Substitutions in a minibinder directed at a HicA family toxin

The target is a bacterial HicA family toxin from a type II toxin-antitoxin system.

Target sequence: MMRSKHPNKELEAAIRYAELHGWTVHMRPRGKTWGILVCPIKEHGNHLKSIHATPGRPENRAREIRRLVDRCKTETP

Starting minibinder sequence: SYRLLVRRLLRALREAIATDPDPRVRRDAREFLDFMESPEARREAAIPEDGPTLGIMARVATRQLRQPNVTADQVANLHGVFADFFQ

Backbone model:
């Protein structure tokens, strides 16, 4: 099932980058939190990252997501 | 049920508070547990529409807390993710 796009384009791009690398998106149906990202690797303890619908600094939030995904790629299982 | 998964999270937090050798892990786990037991978090955790996502969060958080090498930064991050989710 196709998820809703994040309203911020930079965040949407970072979320798609995470999905390309196997992360899953779990939407919140209400509230200020748009959803959460879960990493695919159980041996990492499945990293969690919350995503707000209207962050104050969306470019920083997007950069954090990309860095977390990149770090997860290099971590030993 | 997600309620069971949240109860397992609270138990994992109490175990970390009681047994983790790192005092910073014990402190952060206590702060996280206190947050989860607050009236605000308990109200938010009872909302059925959030249950599927909250259950995933609780399962993942419990797995992280039970790793033998869990760090204080990881515990603080989990607390922040739950606090953000309830906003």
């Amino acid at each position: 099932m196709m998820r809703s796009k994040h309203p911020n384009k930079e965040l949407e791009a970072a979320i798609r980058y995470a999905e390309l690398h196997g992360w899953t998106v779990h939407m919140r149906p209400r509230g200020k939190t748009w959803g959460i990202l879960v990493c695919p690797i159980k041996e990492h303890g499945n990293h969690l990252k919350s995503i707000h619908a209207t962050p104050g600094r969306p470019e920083n939030r997007a950069r954090e997501i990309r860095r977390l995904v990149d770090r997860c790629k290099t971590e030993t299982p | 049920s997600y309620r069971l998964l949240v109860r397992r999270l609270l138990r994992a937090l109490r175990e970390a508070i009681a047994t983790d050798p790192d005092p910073r892990v014990r402190r952060d786990a206590r702060e996280f547990l206190d947050f989860m037991e607050s009236p605000e978090a308990r109200r938010e955790a009872a909302i059925p529409e959030d249950g599927p996502t909250l259950g995933i969060m609780a399962r993942v958080a419990t797995r992280q807390l039970r790793q033998p090498n869990v760090t204080a930064d990881q515990v603080a991050n989990l607390h922040g993710v739950f606090a953000d989710f309830f906003q």

All structures and binding effects described here are predictions and have not been measured.

1. The first design carries V81F, in binder helix 5, where the valine rests against L48 on a target strand. For this variant, the interface is predicted to bind far worse. No reliable bound arrangement emerges, so there are no new contacts to examine. The larger ring may be hard to accommodate in this setting. The starting sequence remains the current lead.

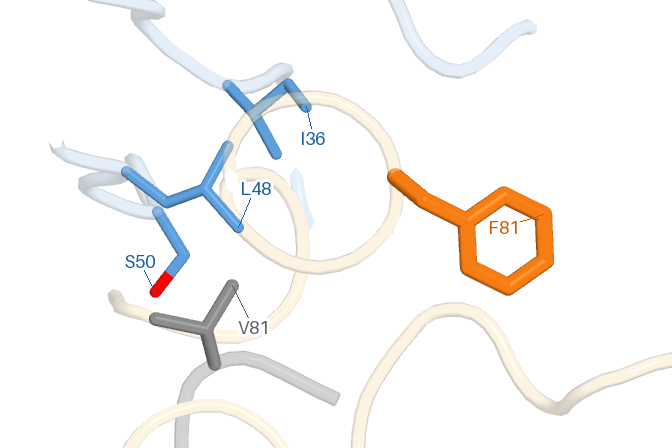
V81F is overlaid on the earlier pose near target I36, L48 and S50, with the old side chain gray, the new one orange and target residues blue. Each close-up shows one of several predicted models, with close polar atoms joined by dashes; the description keeps to bonds found in a majority of the models.

2. Next comes I47E/D50F/T53V. Binder I47, in a loop, lies against target R30. In helix 4, D50 forms salt bridges with target R28 and R30, while T53 touches target H26 and I36 and hydrogen-bonds to the M27 backbone. The variant will presumably show binding on par with the current lead, which is kept. E47 makes no lasting contact, F50 lies against target R28 and P29, and V53 keeps the packing without the hydrogen bond. Binder E49 replaces E44 as a partner for target R30, and binder N77 bonds to the target L48 backbone. Gains and losses may roughly cancel.

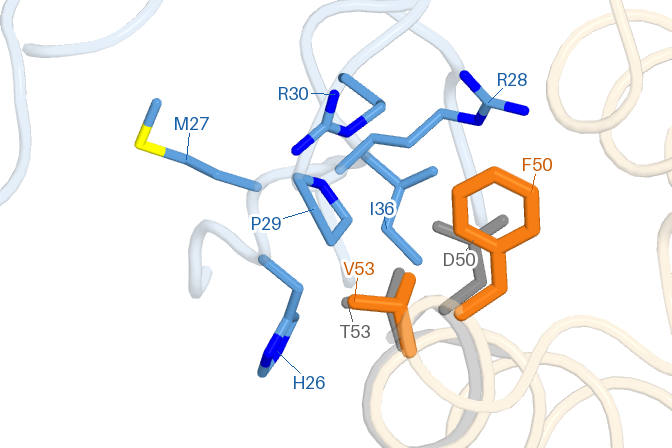
D50F and T53V are shown with target H26, M27, R28, P29, R30 and I36.

3. In E49D/D50Y/V81F, the original binder E49 only grazes target P29, D50 pairs with target R28 and R30, and V81 touches target L48. Predicted binding after these substitutions is improved, and the design becomes the current lead. D49 packs against target P29 and forms a salt bridge with R30, which binder E44 gives up. Y50 hydrogen-bonds to target R28 and lies along R28 and P29, while F81 spreads across target I36, L48, K49 and S50. Broader aromatic contact plausibly helps, but no substitution can take the credit alone. Since V81F fared badly by itself, its effect appears to depend on its companions.

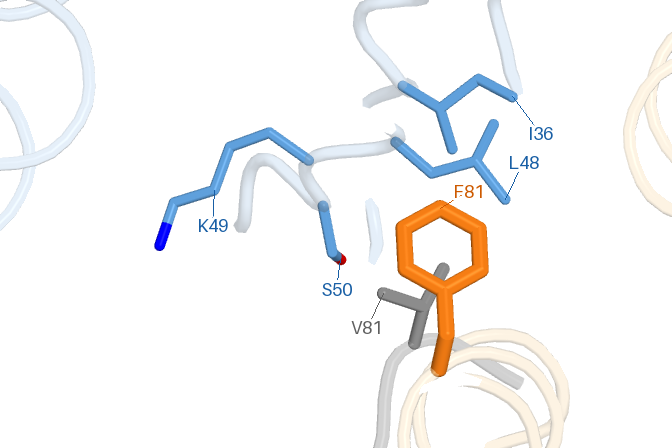
V81F is shown with target I36, L48, K49 and S50.

4. Q67E alters a binder loop residue that brushes the target stretch from K42 to G45. Per the model, it probably impairs recognition severely, and it is not retained. The complex has no dependable pose. Glutamate resembles glutamine in shape but adds a negative charge and cannot donate a side-chain hydrogen bond, either of which could be unfavorable beside target E43.

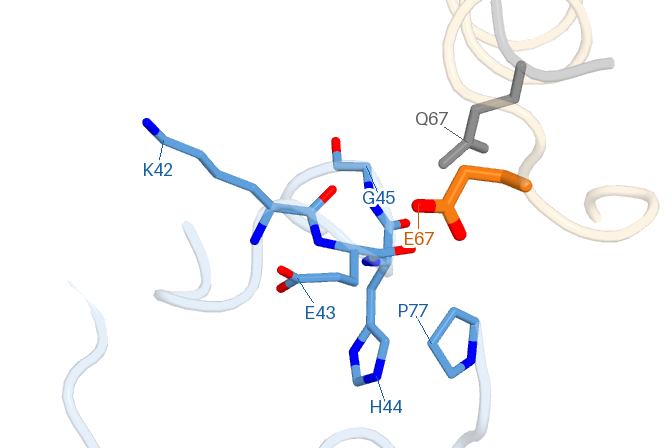
Q67E is overlaid on the earlier pose near target K42, E43, H44 and G45.

5. E44G/V60I/F86I changes three binder helices. E44, in helix 3, forms a salt bridge with target R28; V60, in helix 4, sits against target N46 and L48; and F86, in helix 5, has only slight contact with target R28. For this variant, the modelled interface binds far worse, and the current lead stands. No convincing complex is obtained. Glycine could loosen its helix and either isoleucine could disturb packing, but this design cannot separate those effects.

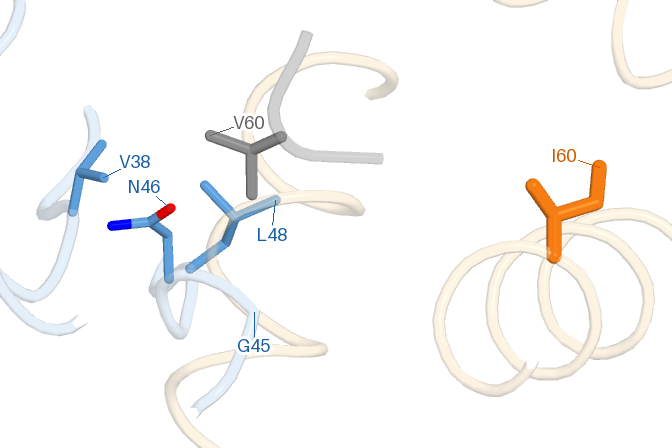
V60I is overlaid on the earlier pose near target V38, G45, N46 and L48.

6. Y50G/R63Q/Q64I lies wholly within binder helix 4. Y50 engages target R28 and P29. R63 hydrogen-bonds to target N46 and lies against K42 despite their like charges, and Q64 touches target G45 and bonds to the backbone of G45 and N46. The variant is expected to show much weaker binding than the current lead and is set aside. Its placement on the target is uncertain. Losing a ring and altering two hydrogen-bonding residues may weaken both ends of the helix's contact together.

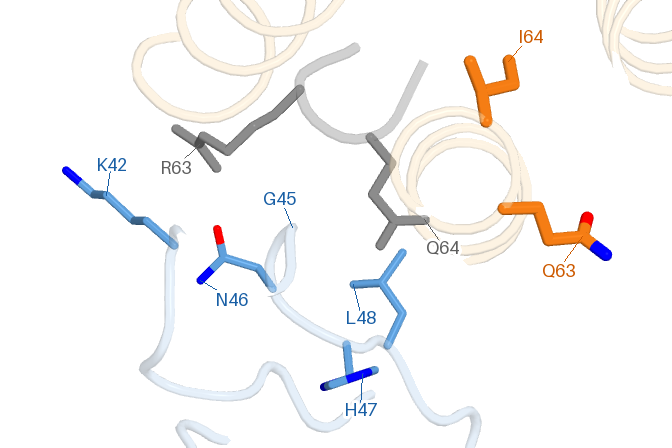
R63Q and Q64I are overlaid on the earlier pose near target K42, G45, N46, H47 and L48.

7. I56S replaces a helix 4 isoleucine of the binder that packs against H26 on a target strand. Computed binding after this substitution is sharply reduced, so isoleucine stays. The variant finds no well-defined position on the target. Serine is small and polar, and probably cannot supply the nonpolar surface that isoleucine presents to the histidine ring.

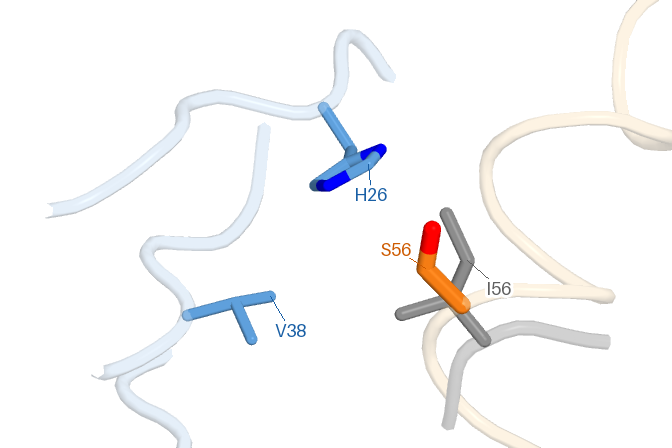
I56S is shown with target H26 and V38.

8. V60I now appears alone, at the binder valine that meets target N46 and L48. Per the model, it probably damages recognition greatly, and valine is kept. Again no trustworthy pose results. One added methylene is enough to produce this outcome, which suggests a closely fitted site. It could also account for the result of design 5, without showing that the other two substitutions there are harmless.

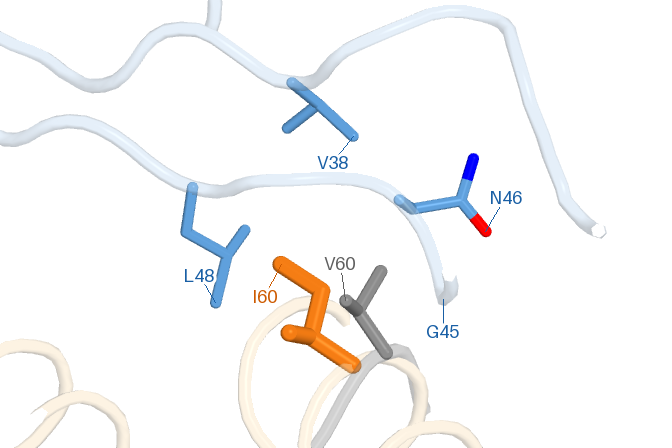
V60I is overlaid on the earlier pose near target V38, G45, N46 and L48.

9. Y50E exchanges the binder tyrosine that hydrogen-bonds to target R28 and covers R28 and P29. For this variant, the interface is predicted to bind worse, and the current lead is unchanged. E50 touches target R28 and forms a salt bridge with it, but the P29 contact disappears, as does the packing of binder D84 on target H52. An exposed charge pair seems not to replace a ring that spans both arginine and proline.

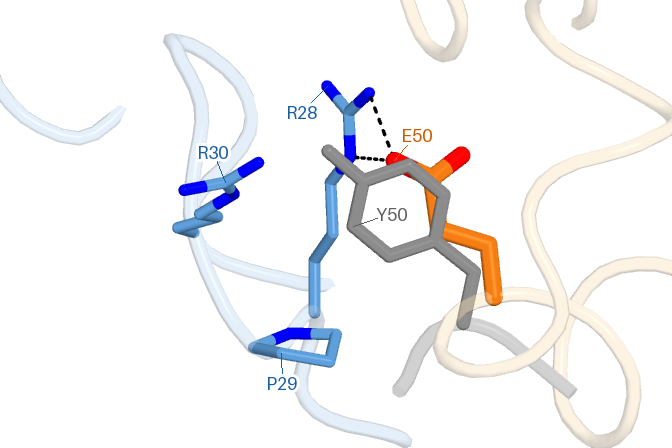
Y50E is shown with target R28, P29 and R30.

10. D49T/I56V/V60Q alters three residues of binder helix 4. D49 contacts target P29 and pairs with R30, I56 meets target H26, and V60 meets target N46 and L48. The variant will presumably bind far more weakly than the current lead and is dropped. No bound geometry can be assigned with confidence. A lost charge, a shorter side chain at 56 and a longer, polar one at 60 are all possible causes.

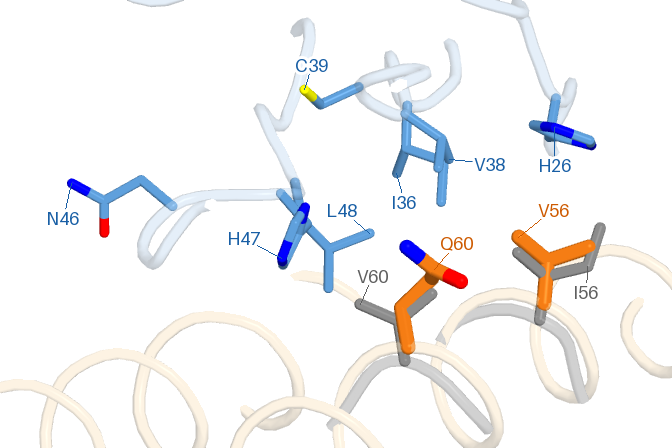
I56V and V60Q are shown with target residues including H26, I36, V38, N46 and L48.

11. G80E falls in binder helix 5, at a glycine with no persistent target contact. Predicted binding after this substitution is improved, and E80 joins the current lead. The glutamate makes no persistent contact either, so the contacts do not explain the gain. It may stabilize the helix that carries F81, since glutamate favors helical structure more than glycine does, or it may complement the basic target at a distance.

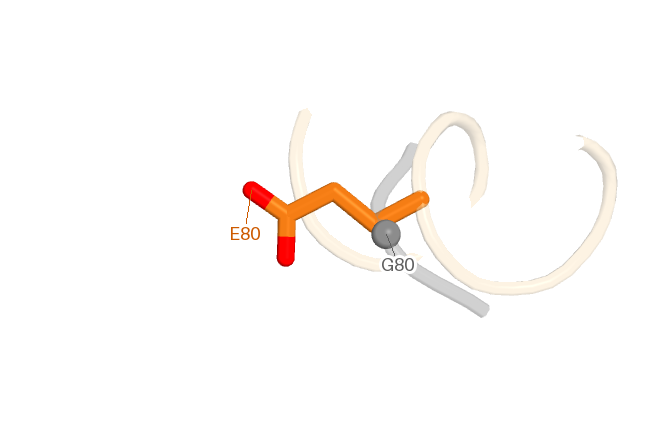
G80E is shown with no target residue close enough to be drawn.

12. A16V/D49E/V60T combines a change in binder helix 1, where A16 has no regular target contact, with changes at D49, the partner of target P29 and R30, and V60, which touches target N46 and L48. Per the model, the combination probably weakens recognition greatly, and it is not adopted. V16 remains out of contact, and E49 keeps P29 but loses the salt bridge. T60 touches target G45 and L48. Nearby, binder R63 loses its hydrogen bond to target N46, and binder Q64 loses its bond to the G45 backbone. New contacts from binder Q64 to target N46 and binder Q87 to target R28 apparently do not compensate.

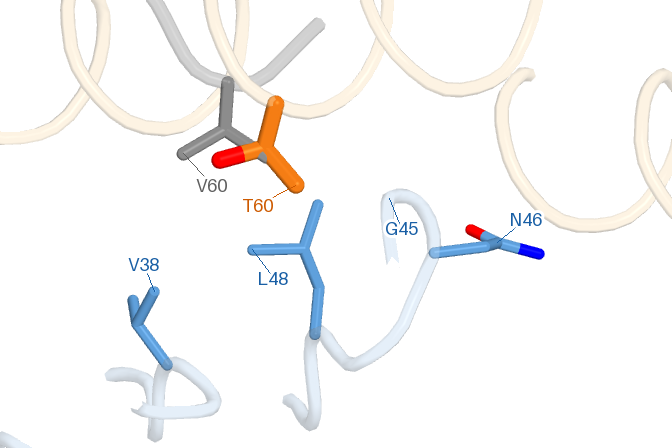
V60T is shown with target V38, G45, N46 and L48.

13. E44Y replaces the glutamate in binder helix 3 that forms a salt bridge with target R28. For this variant, the computed interface binds better, and it becomes the current lead. Y44 itself only skims target R28. Elsewhere, binder Q67 gains a hydrogen bond to the target E43 backbone, and the backbone of binder Q87 gains one to target R28. The salt bridge appears dispensable, and the benefit may come indirectly from a small change in how the binder sits.

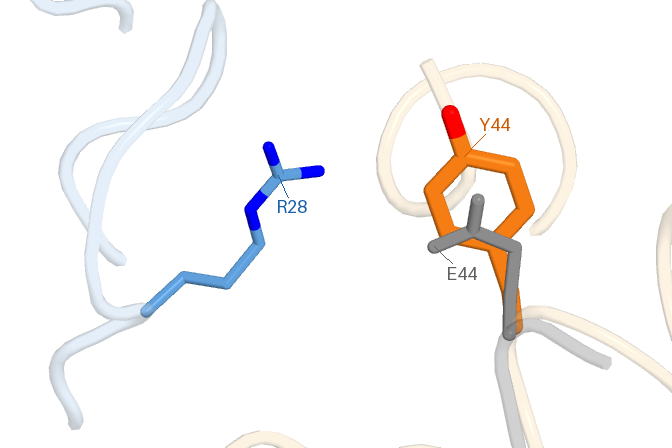
E44Y is shown with target R28.

14. D49E, now alone, lengthens the binder aspartate that touches target P29 and pairs with R30. The variant is expected to show binding on par with the current lead, which retains D49. E49 keeps the proline contact but loses the salt bridge, and binder Q67 loses its bond to the target E43 backbone. Neither interaction seems essential here. This points toward V60T or A16V as the source of the decline in design 12, although the background sequence differs.

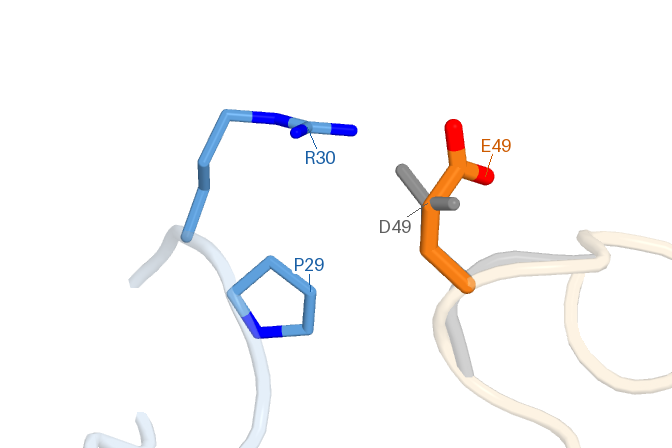
D49E is shown with target P29 and R30.

15. Q67Y changes the binder loop glutamine that hydrogen-bonds to the backbone of target E43. Modelled binding after this substitution is greatly reduced, and glutamine stays. No credible pose is found. Because design 14 loses the same bond without evident cost, the bulk of the ring is a likelier cause. Together with Q67E, this suggests a site sensitive to both size and charge.

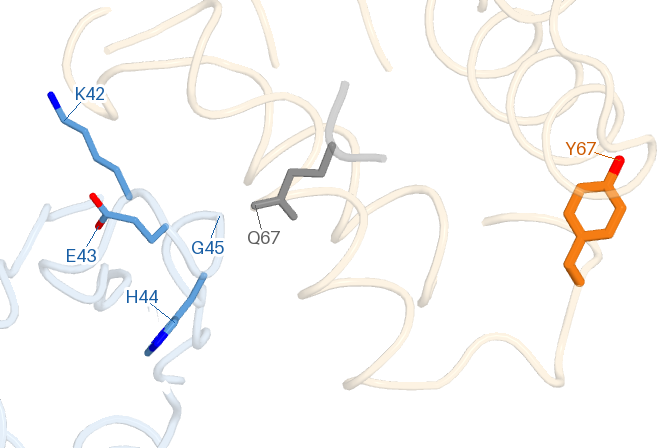
Q67Y is overlaid on the earlier pose near target K42, E43, H44 and G45.

16. L78V shortens a leucine in binder helix 5 that lightly touches target L48. Per the model, it probably impairs recognition severely, and it is not carried forward. V78 has no sustained target contact, and binder R63 no longer holds its charge close to target K42. These small changes do not explain so large a decline. Valine is less suited to helices and may disturb the binder's own packing.

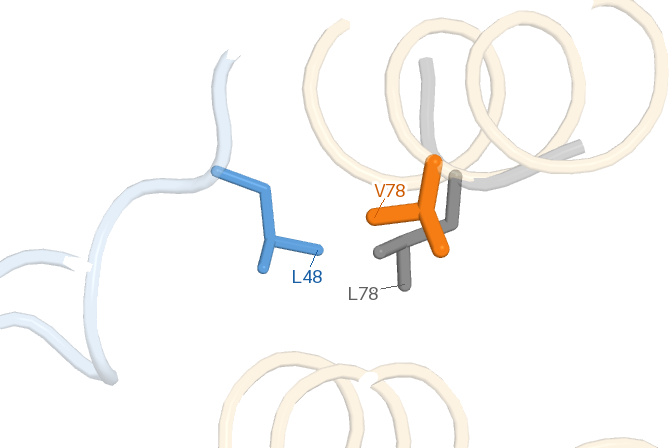
L78V is shown with target L48.

The best design overall is design 13, which carries E44Y/E49D/D50Y/G80E/V81F. Its interface is modelled with confidence, and it is predicted to bind far better than the starting minibinder.

Final sequence: SYRLLVRRLLRALREAIATDPDPRVRRDAREFLDFMESPEARRYAAIPDYGPTLGIMARVATRQLRQPNVTADQVANLHEFFADFFQ

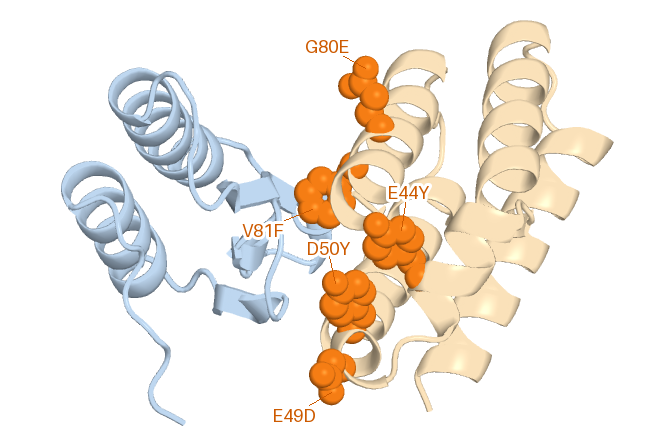
The final complex shows the target in pale blue, the binder in pale orange and the side chains that differ from the start as orange spheres.

The predictions favor a binder that covers the target's strands with closely fitted side chains. In binder helix 4, T53, I56 and M57 cover target H26 and I36, and V60 meets target N46 and L48. Isoleucine at 56 and valine at 60 are worth preserving, as every design altering either fares much worse. In helix 5, binder F81 spans target I36 and L48 through S50, but is favored only in the company of D49 and Y50. Binder D84 hydrogen-bonds to target S50 and H52, while binder F85 and Q87 engage target R28.

Around target R28 and P29, the predictions prefer tyrosine to glutamate at binder positions 44 and 50, and accept either acidic residue at 49. Along target K42 to N46, they favor keeping the hydrogen-bonding binder residues R63, Q64 and Q67, although only Q67 is varied alone. Positions with little or no contact also matter, with glutamate preferred at 80 and leucine at 78. The changes to avoid are a small polar residue at 56, extra bulk at 60, an acid or a large ring at 67, valine at 78, and trading the ring at 50 for a salt bridge.